Mutating a minibinder against a LysR transcription regulator

The target is Transcription regulator HTH, LysR, from Pseudomonadota.

Target sequence: MNEIQIRNLDLNLLLVFRVLMDEGSVNRAAEQLGRTPSAVSHALGRLRDQLGDPLLVRVGGIMQPSPRALALYQEIQPILARIERAVQPPAEFNPSKSTRIFKIAGPGLDIVATEVVRRMHREAPESGLAWQPLSKETMGQIVSGEIDIAFGNANFPLPAGLKAKALPPLKRYVFARHGHPASNDWTTESWMSWPHVVVRAPGATHGTVEERFDSLGLKRRIGLHAASWSGIGAVLNNTDMLGNFVALCLLGGAQGEDIQVFEPPEPLPDVSFRVMWKSELDGDPATRWLRNIVLATFDALIDEADRRLAASDIIKPR

Starting binder: MTKLEKLREKAYKLVEEYKQKKKELREKYGDTAEFDYEARKALNEMYDKIWDLMDEFGEFDDI

Backbone model:
């Protein structure tokens, strides 16, 4: 057997072969294929003839693959999957007619949800957006397709079955009310002299800012463990607390535009976000459409945050 | 080593343990529905443990 020409190989026999390997039984394969057991056996016989190998043999009442069958199975699985996808009609997604409720998981940054839905509704006015916090179930929900997109910090590994797009690193600044006493003498000492507000899940006491403070031998007092990012601008404007955040967190919130910005006296770590989705849906038109809206939203919000910082009178440490 | 670096190291070890577990499950069950079920179960168990490390660190609100 010198050369097997693809035009002489009945490709439908490979489909039968795949199901036989999957099921290990002619009867179960026949059920799966909607064929008779005799038709499946005949197809296997034809494939044996074309490849010159027994492929599957009955030993002690069970079907045993040959070494060539095992190798063939591994090689043809992705090939057949690509062929099957290529011959399907394109999956259709028409945003203008969609009533789908898309699901996004992420930190409770209301401005992100607002801008995503605003952009969505320009093209898909009848669609909806369901927003949920990140949770223990989030990764499994992406893999199952229950959640369409998630975003969050990128400090931990991303296992198989997910794809991600990293966002540019985001710098942290120190924020306080306009006219804050620290404005007159901005140093590491004054930075540590005032209570800080943090947004944290219950029980979480760490994060990269706290870790950085520990490394510098600095201790801060937490004046508020806020439940959400909503209203953080109002907290800052109505107290003498300091916040160590990315500027994006203050967009769209109450009193967020009326906040004094300080350069941190010691460098703070950047925030590294990523947007995540199910690998198998990378080419899905609806997933791609939503993903592009989410990425465009982050681009626009980062640009807006940068413009506001550039227009700010940022107080530098002495 | 920072706390983040220690927790990341633990998380990467969990990923490697999952990869090894998946390999053992494939050897035991072959490419069957039972393998698919057991591999998904092992994946979810790994994610549960990694989530606990992320929560301990405060990953979800580290903005």
């Amino acid at each position: 057997m010198n050369e097997i020409q693809i035009r002489n190989l009945d490709l439908n026999l490979l489909l039968v072969f795949r199901v036989l390997m999957d099921e290990g039984s002619v009867n179960r394969a026949a059920e799966q294929l909607g064929r008779t057991p005799s038709a499946v056996s005949h197809a296997l016989g034809r494939l044996r003839d074309q490849l010159g190998d027994p492929l599957l043999v009955r030993v002690g009442g069970i079907m045993q693959p040959s070494p060539r069958a095992l190798a063939l199975y591994q090689e043809i699985q992705p090939i057949l999957a690509r062929i099957e996808r290529a011959v399907q009609p394109p999956a259709e997604f028409n945003p203008s007619k969609s009533t789908r409720i898309f699901k996004i998981a992420g930190p409770g940054l209301d401005i992100v949800a607002t801008e995503v839905v605003r952009r969505m509704h320009r093209e898909a006015p009848e669609s909806g957006l369901a927003w949920q916090p990140l949770s223990k179930e989030t990764m499994g929900q992406i893999v199952s397709g229950e959640i369409d997109i998630a975003f969050g910090n990128a400090n931990f590994p991303l296992p198989a079955g997910l794809k991600a797009k990293a966002l540019p690193p985001l710098k942290r600044y120190v924020f306080a009310r306009h006219g804050h006493p620290a404005s007159n003498d901005w140093t590491t000492e004054s930075w540590m002299s005032w209570p800080h507000v943090v947004v944290r899940a219950p029980g979480a006491t760490h994060g990269t800012v706290e870790e950085r403070f520990d490394s510098l031998g600095l201790k801060r007092r937490i004046g508020l463990h806020a439940a959400s990012w909503s209203g953080i601008g109002a907290v800052l404007n109505n107290t003498d607390m300091l916040g160590n955040f990315v500027a994006l967190c203050l967009l769209g919130g109450a009193q967020g535009e009326d906040i004094q910005v300080f350069e941190p006296p010691e460098p703070l770590p950047d925030v590294s976000f990523r947007v995540m989705w199910k690998s198998e849906l990378d080419g899905d038109p609806a997933t791609r459409w939503l993903r592009n809206i989410v990425l465009a939203t982050f681009d626009a919000l980062i640009d807006e945050a940068d413009r506001r910082l550039a227009a700010s009178d940022i107080i530098k440490p002495r | 080593m920072t706390k983040l670096e220690k927790l990341r190291e633990k998380a990467y070890k969990l990923v490697e343990e999952y990869k090894q577990k998946k390999k053992e499950l494939r050897e035991k069950y072959g490419d069957t529905a039972e393998f698919d079920y057991e591999a998904r179960k092992a994946l979810n168990e790994m994610y549960d443990k990694i989530w606990d490390l992320m929560d301990e660190f405060g990953e979800f609100d580290d903005i």

All structures and binding effects here were predicted by computer, not measured.

In the presence of D31V/F57Q, predicted binding was greatly diminished. The binder's Phe57, on helix 2, had rested against target Phe156, Gly207 and Thr208, while loop residue Asp31 had no steady contact. The mutant could not be placed reliably on the target. Trading an interface ring for a polar amide is the likelier cause, though the mutations were not separated.

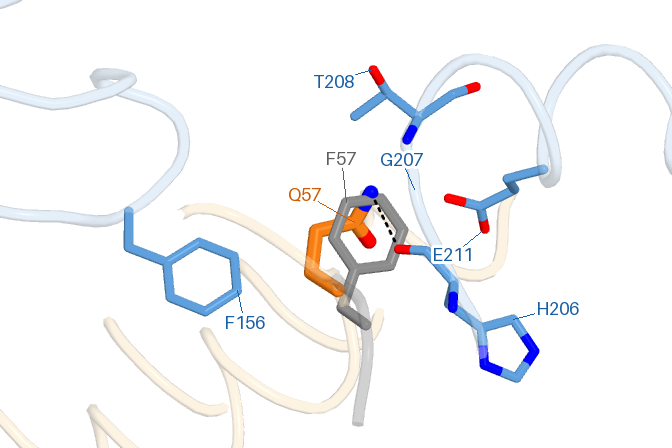
F57Q near target Phe156, Gly207 and Thr208, with the old side chain gray, the new one orange and target residues blue. Each close-up shows one of several predicted models, with close polar atoms joined by dashes; the text goes by what most predictions agree on, which may be fewer bonds.

When it came to K3Y/Y47F, modelled binding got better, and this mutant became the current lead. On binder helix 1, Tyr3 kept the lysine's contact with target His206 and its backbone hydrogen bond to Glu211, but not the hydrogen bond to His206. On helix 2, Tyr47 had touched target Met139 and Pro159, and Phe47 reached Gly140 and Val143 as well. Shedding the hydroxyl plausibly suited this greasy patch, although either mutation could have supplied the gain.

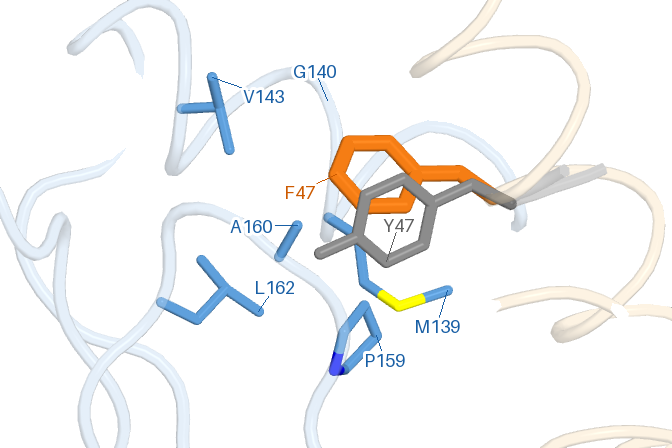
Y47F among target Met139, Gly140, Val143 and Pro159.

The Y18F variant showed essentially unchanged predicted binding and was not kept. Either ring at this helix 1 position lay against target Ala160, so the hydroxyl seemed to contribute little.

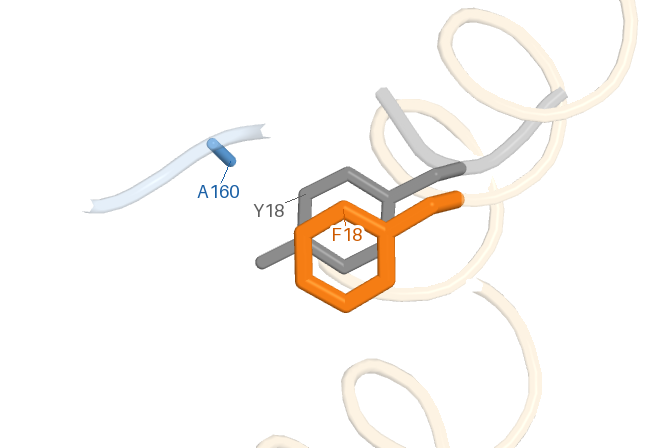
Y18F beside target Ala160.

On the prediction for L53A/I63L, binding would be far weaker. The binder's C-terminal Ile63 had nestled among target Pro107, Trp229, Cys249 and Phe273, whereas Leu53 on helix 2 only grazed Phe156. No trustworthy bound arrangement emerged for the mutant. That hydrophobic pocket may prefer isoleucine's branching, or the small Ala53 may have left the binder's helices less well supported.

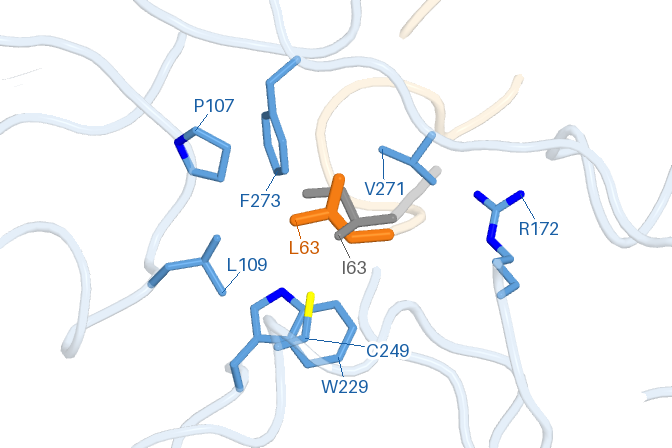
I63L with target Pro107, Trp229, Cys249 and Phe273.

Computationally, the binder carrying W51M bound much less favorably than the current lead. Trp51, on helix 2, had covered target Leu134, Ser135 and Lys136. Methionine held on to Lys136 and found Met139 but let go of the other two, and binder Asp48 also lost touch with Lys136. A thin, flexible chain probably could not replace the broad indole face.

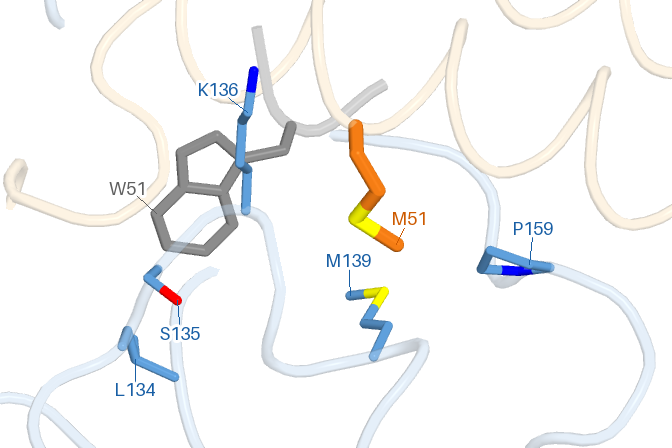
W51M near target Leu134, Ser135, Lys136 and Met139.

With N44Y applied, binding was predicted to be enhanced, and the mutation joined the current lead. Asn44, on binder helix 2, had scarcely reached target Gly140. Tyrosine lay against that glycine and hydrogen-bonded to its backbone, while neighboring binder Leu43 picked up target Ala160. Glycine leaves the backbone exposed, which likely suited a long, flat side chain with a polar tip.

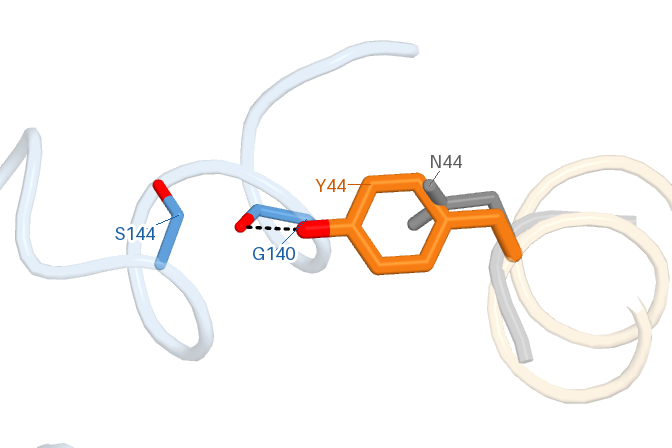
N44Y beside target Gly140 and Ser144.

In the presence of Y12R/F60V/D61K, computed binding fell sharply. Arg12 on helix 1 still touched target Pro157, and Val60 in the binder's tail still touched Leu134. Lys61 kept the aspartate's contacts with target Val199 and Arg200 and added hydrogen bonds with Ala227 and Trp229. Nearby, binder Glu59 shifted, giving up some of its hold on target Asn155 and forming a salt bridge with Arg172. That shift or the removal of two aromatic rings may have outweighed the new bonds.

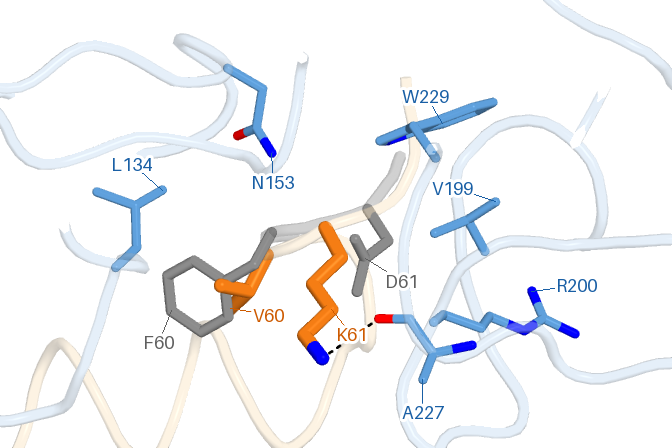
D61K and F60V with target Leu134, Val199, Arg200, Ala227 and Trp229.

As for R8Q, modelled binding stayed about where it was, so Arg8 remained. Glutamine at this helix 1 position preserved the hydrogen bond to the backbone of target Asn155 while lying less closely against that residue. The positive charge appeared dispensable.

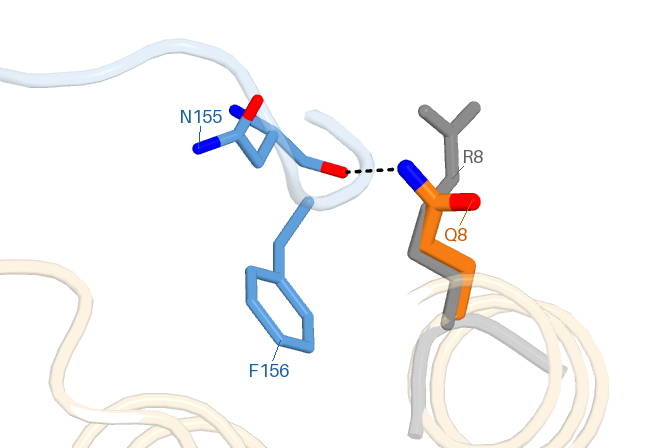
R8Q near target Asn155 and Phe156.

The F57H variant showed poorer predicted binding. Binder Phe57 had spanned target Phe156, His206, Gly207 and Thr208, with a backbone hydrogen bond to Gly207. Histidine only touched Phe156 and Gly207, and the salt bridge from binder Asp52 to target Lys136 also disappeared. The smaller, more polar ring apparently filled the site less well.

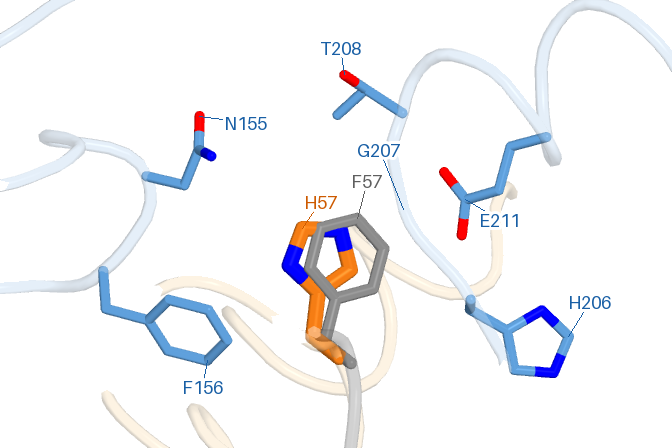
F57H among target Phe156, His206, Gly207 and Thr208.

Going by the prediction, Y12K/T32S/D61I would make binding much weaker. Binder Lys12 only brushed target Pro157, where tyrosine had sat firmly, and loop position 32 had no steady contact before or after. Ile61 stayed by target Arg200 but swapped Val199 for Ala201. Aromatic rings pair well with proline, and both mutants lacking Tyr12 fared badly, but each also carried changes in the tail.

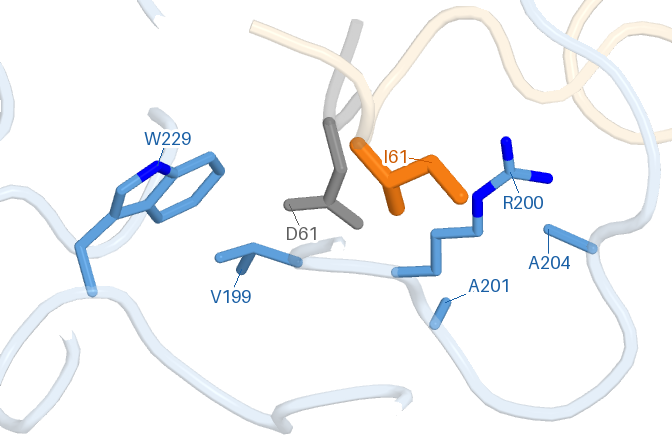
D61I near target Val199, Arg200 and Ala201.

Computationally, the binder carrying E59S/D61K compared very unfavorably with the current lead. In the binder's tail, Glu59 had contacted target Asn153, Asn155 and Phe156, hydrogen-bonding to both the side chain and backbone of Asn155. Serine lost Asn153 and the bond to that backbone, while Lys61 retained only Arg200. Serine may have been too short to sustain this polar network, though it was not tested alone.

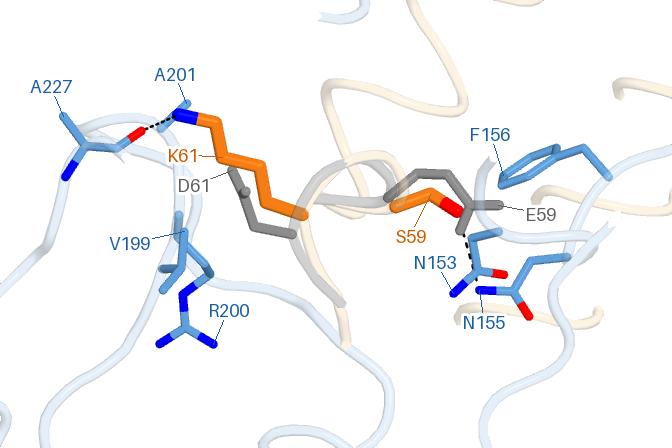
E59S and D61K with target Asn153, Asn155, Phe156 and Arg200.

With V15I/M46Q/D61K applied, predicted binding was enhanced, and all three mutations entered the current lead. On binder helix 1, Val15 had lacked a steady contact, but the longer isoleucine reached target Pro157 and Pro159. On helix 2, Gln46 kept methionine's contact with Pro159 and added Ala160, hydrogen-bonding to its backbone. Lys61 only skimmed target Val199 and Ala201. The closer fit around the proline-rich loop is the more plausible source of the gain. Lys61 had now appeared in both better and worse mutants, leaving its own effect unresolved.

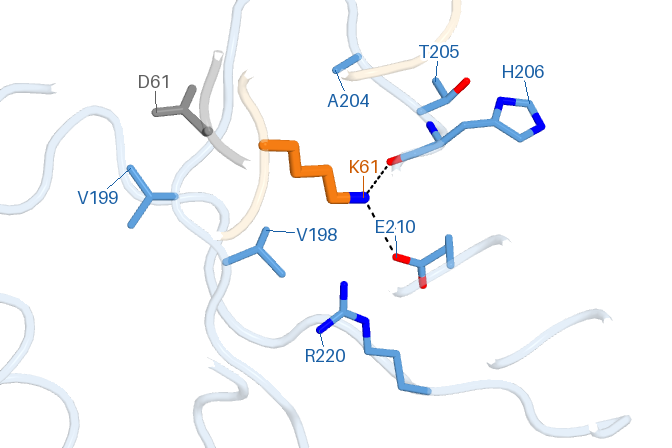
D61K near target Val199, Ala204, His206 and Glu210.

In the presence of R8Q/F57H/F60V, modelled binding appeared diminished. Binder Gln8 kept the hydrogen bond to target Asn155 but lost Pro157, which Arg8 touched in the current lead. His57 gained a hydrogen bond to target Glu211 but left His206, and Val60 hardly reached Leu134. Since R8Q had been neutral earlier, the two lost phenylalanines were the likelier cause.

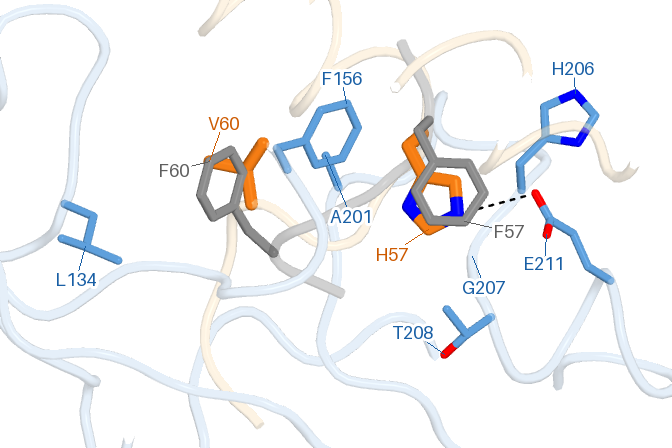
F57H and F60V with target Leu134, Phe156, His206 and Glu211.

When it came to F57H/F60V, computed binding got far worse. Binder His57 lost target Phe156 and Thr208 and only grazed His206 and Gly207, while Val60 again largely fell short of Leu134. Both smaller side chains seemed to underfill their sites. The contacts did not explain why the drop was steeper without R8Q.

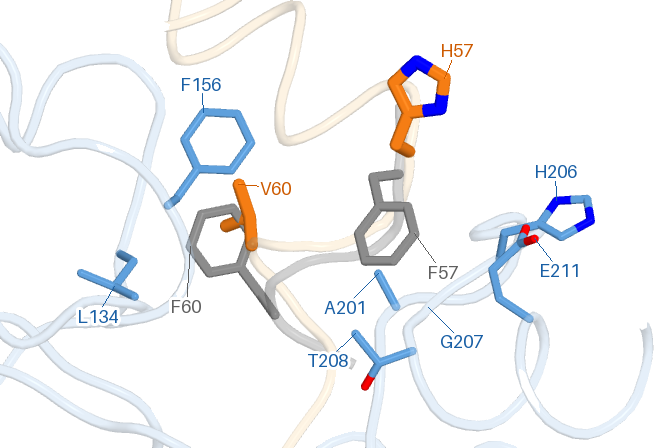
F57H and F60V near target Leu134, Phe156, His206 and Gly207.

The R8Y/G58D variant showed much poorer predicted binding. Binder Tyr8 kept the hydrogen bond to target Asn155 and spread over Asn155, Phe156 and Pro157, but binder Leu4 lost Asn155 and Phe156. At the start of the tail, Gly58 had only brushed target Ala204, whereas Asp58 made a salt bridge with Arg200 and a backbone hydrogen bond with His206. Such additions hardly account for the drop. Perhaps tyrosine displaced Leu4, or the tail needed glycine's flexibility.

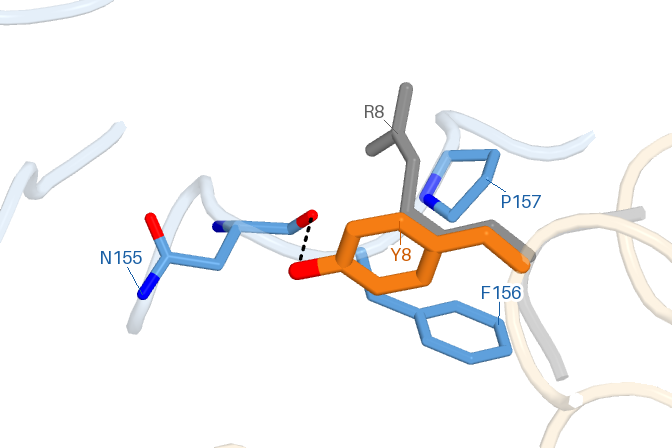
R8Y beside target Asn155, Phe156 and Pro157.

On the prediction for E34Q/F57H, binding would be weaker. Position 34, on binder helix 2, had no steady target contact with either side chain. His57 kept most of phenylalanine's contacts and hydrogen-bonded to target Glu211, but lost Thr208. As with the other His57 mutants, a more polar ring seemed a poor substitute.

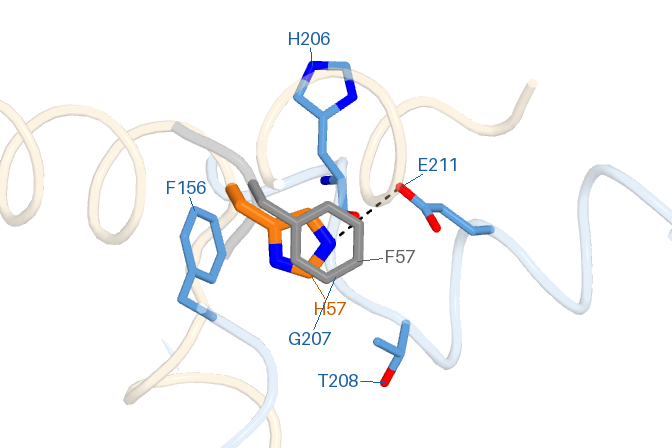
F57H with target Phe156, His206, Thr208 and Glu211.

The best design overall carried K3Y/V15I/N44Y/M46Q/Y47F/D61K. It had a confidently modelled interface and was predicted to bind far better than the starting binder.

Final binder: MTYLEKLREKAYKLIEEYKQKKKELREKYGDTAEFDYEARKALYEQFDKIWDLMDEFGEFKDI

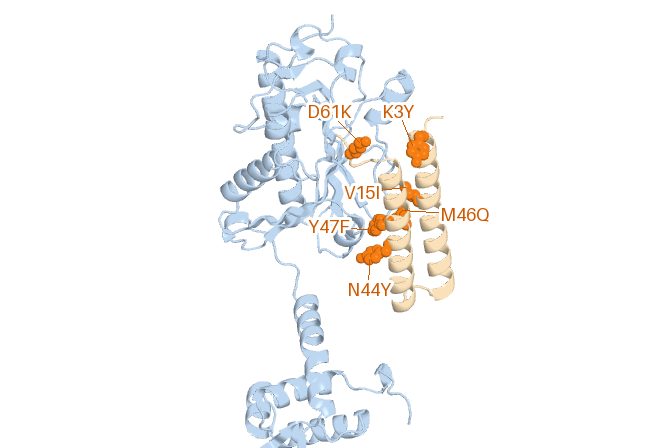
The whole final complex, with the target pale blue, the binder pale orange and side chains that differ from the start as orange spheres.

For this target, the predictions favor large aromatics on binder helix 2: Tyr44 over target Gly140, Trp51 across Leu134 to Lys136, and Phe57 between Phe156 and the His206 to Thr208 loop. Those three have support from single mutations. With less certainty, they favor Phe47 in the hydrophobic patch around target Met139 and Val143, and Tyr12, Ile15 and Gln46 along Pro157 to Ala160, combining nonpolar contact with a hydrogen bond to the target backbone. In the binder's tail, they favor keeping the flexible Gly58, the long polar Glu59 at target Asn155, Phe60 on Leu134 and Ile63 in the pocket by Trp229, though these were only changed in combination.

Binder position 8 tolerated glutamine, and position 18 did not need its hydroxyl. The predictions argue against making the main aromatics smaller or more polar, and against trusting a new hydrogen bond or salt bridge that comes at the expense of existing contacts.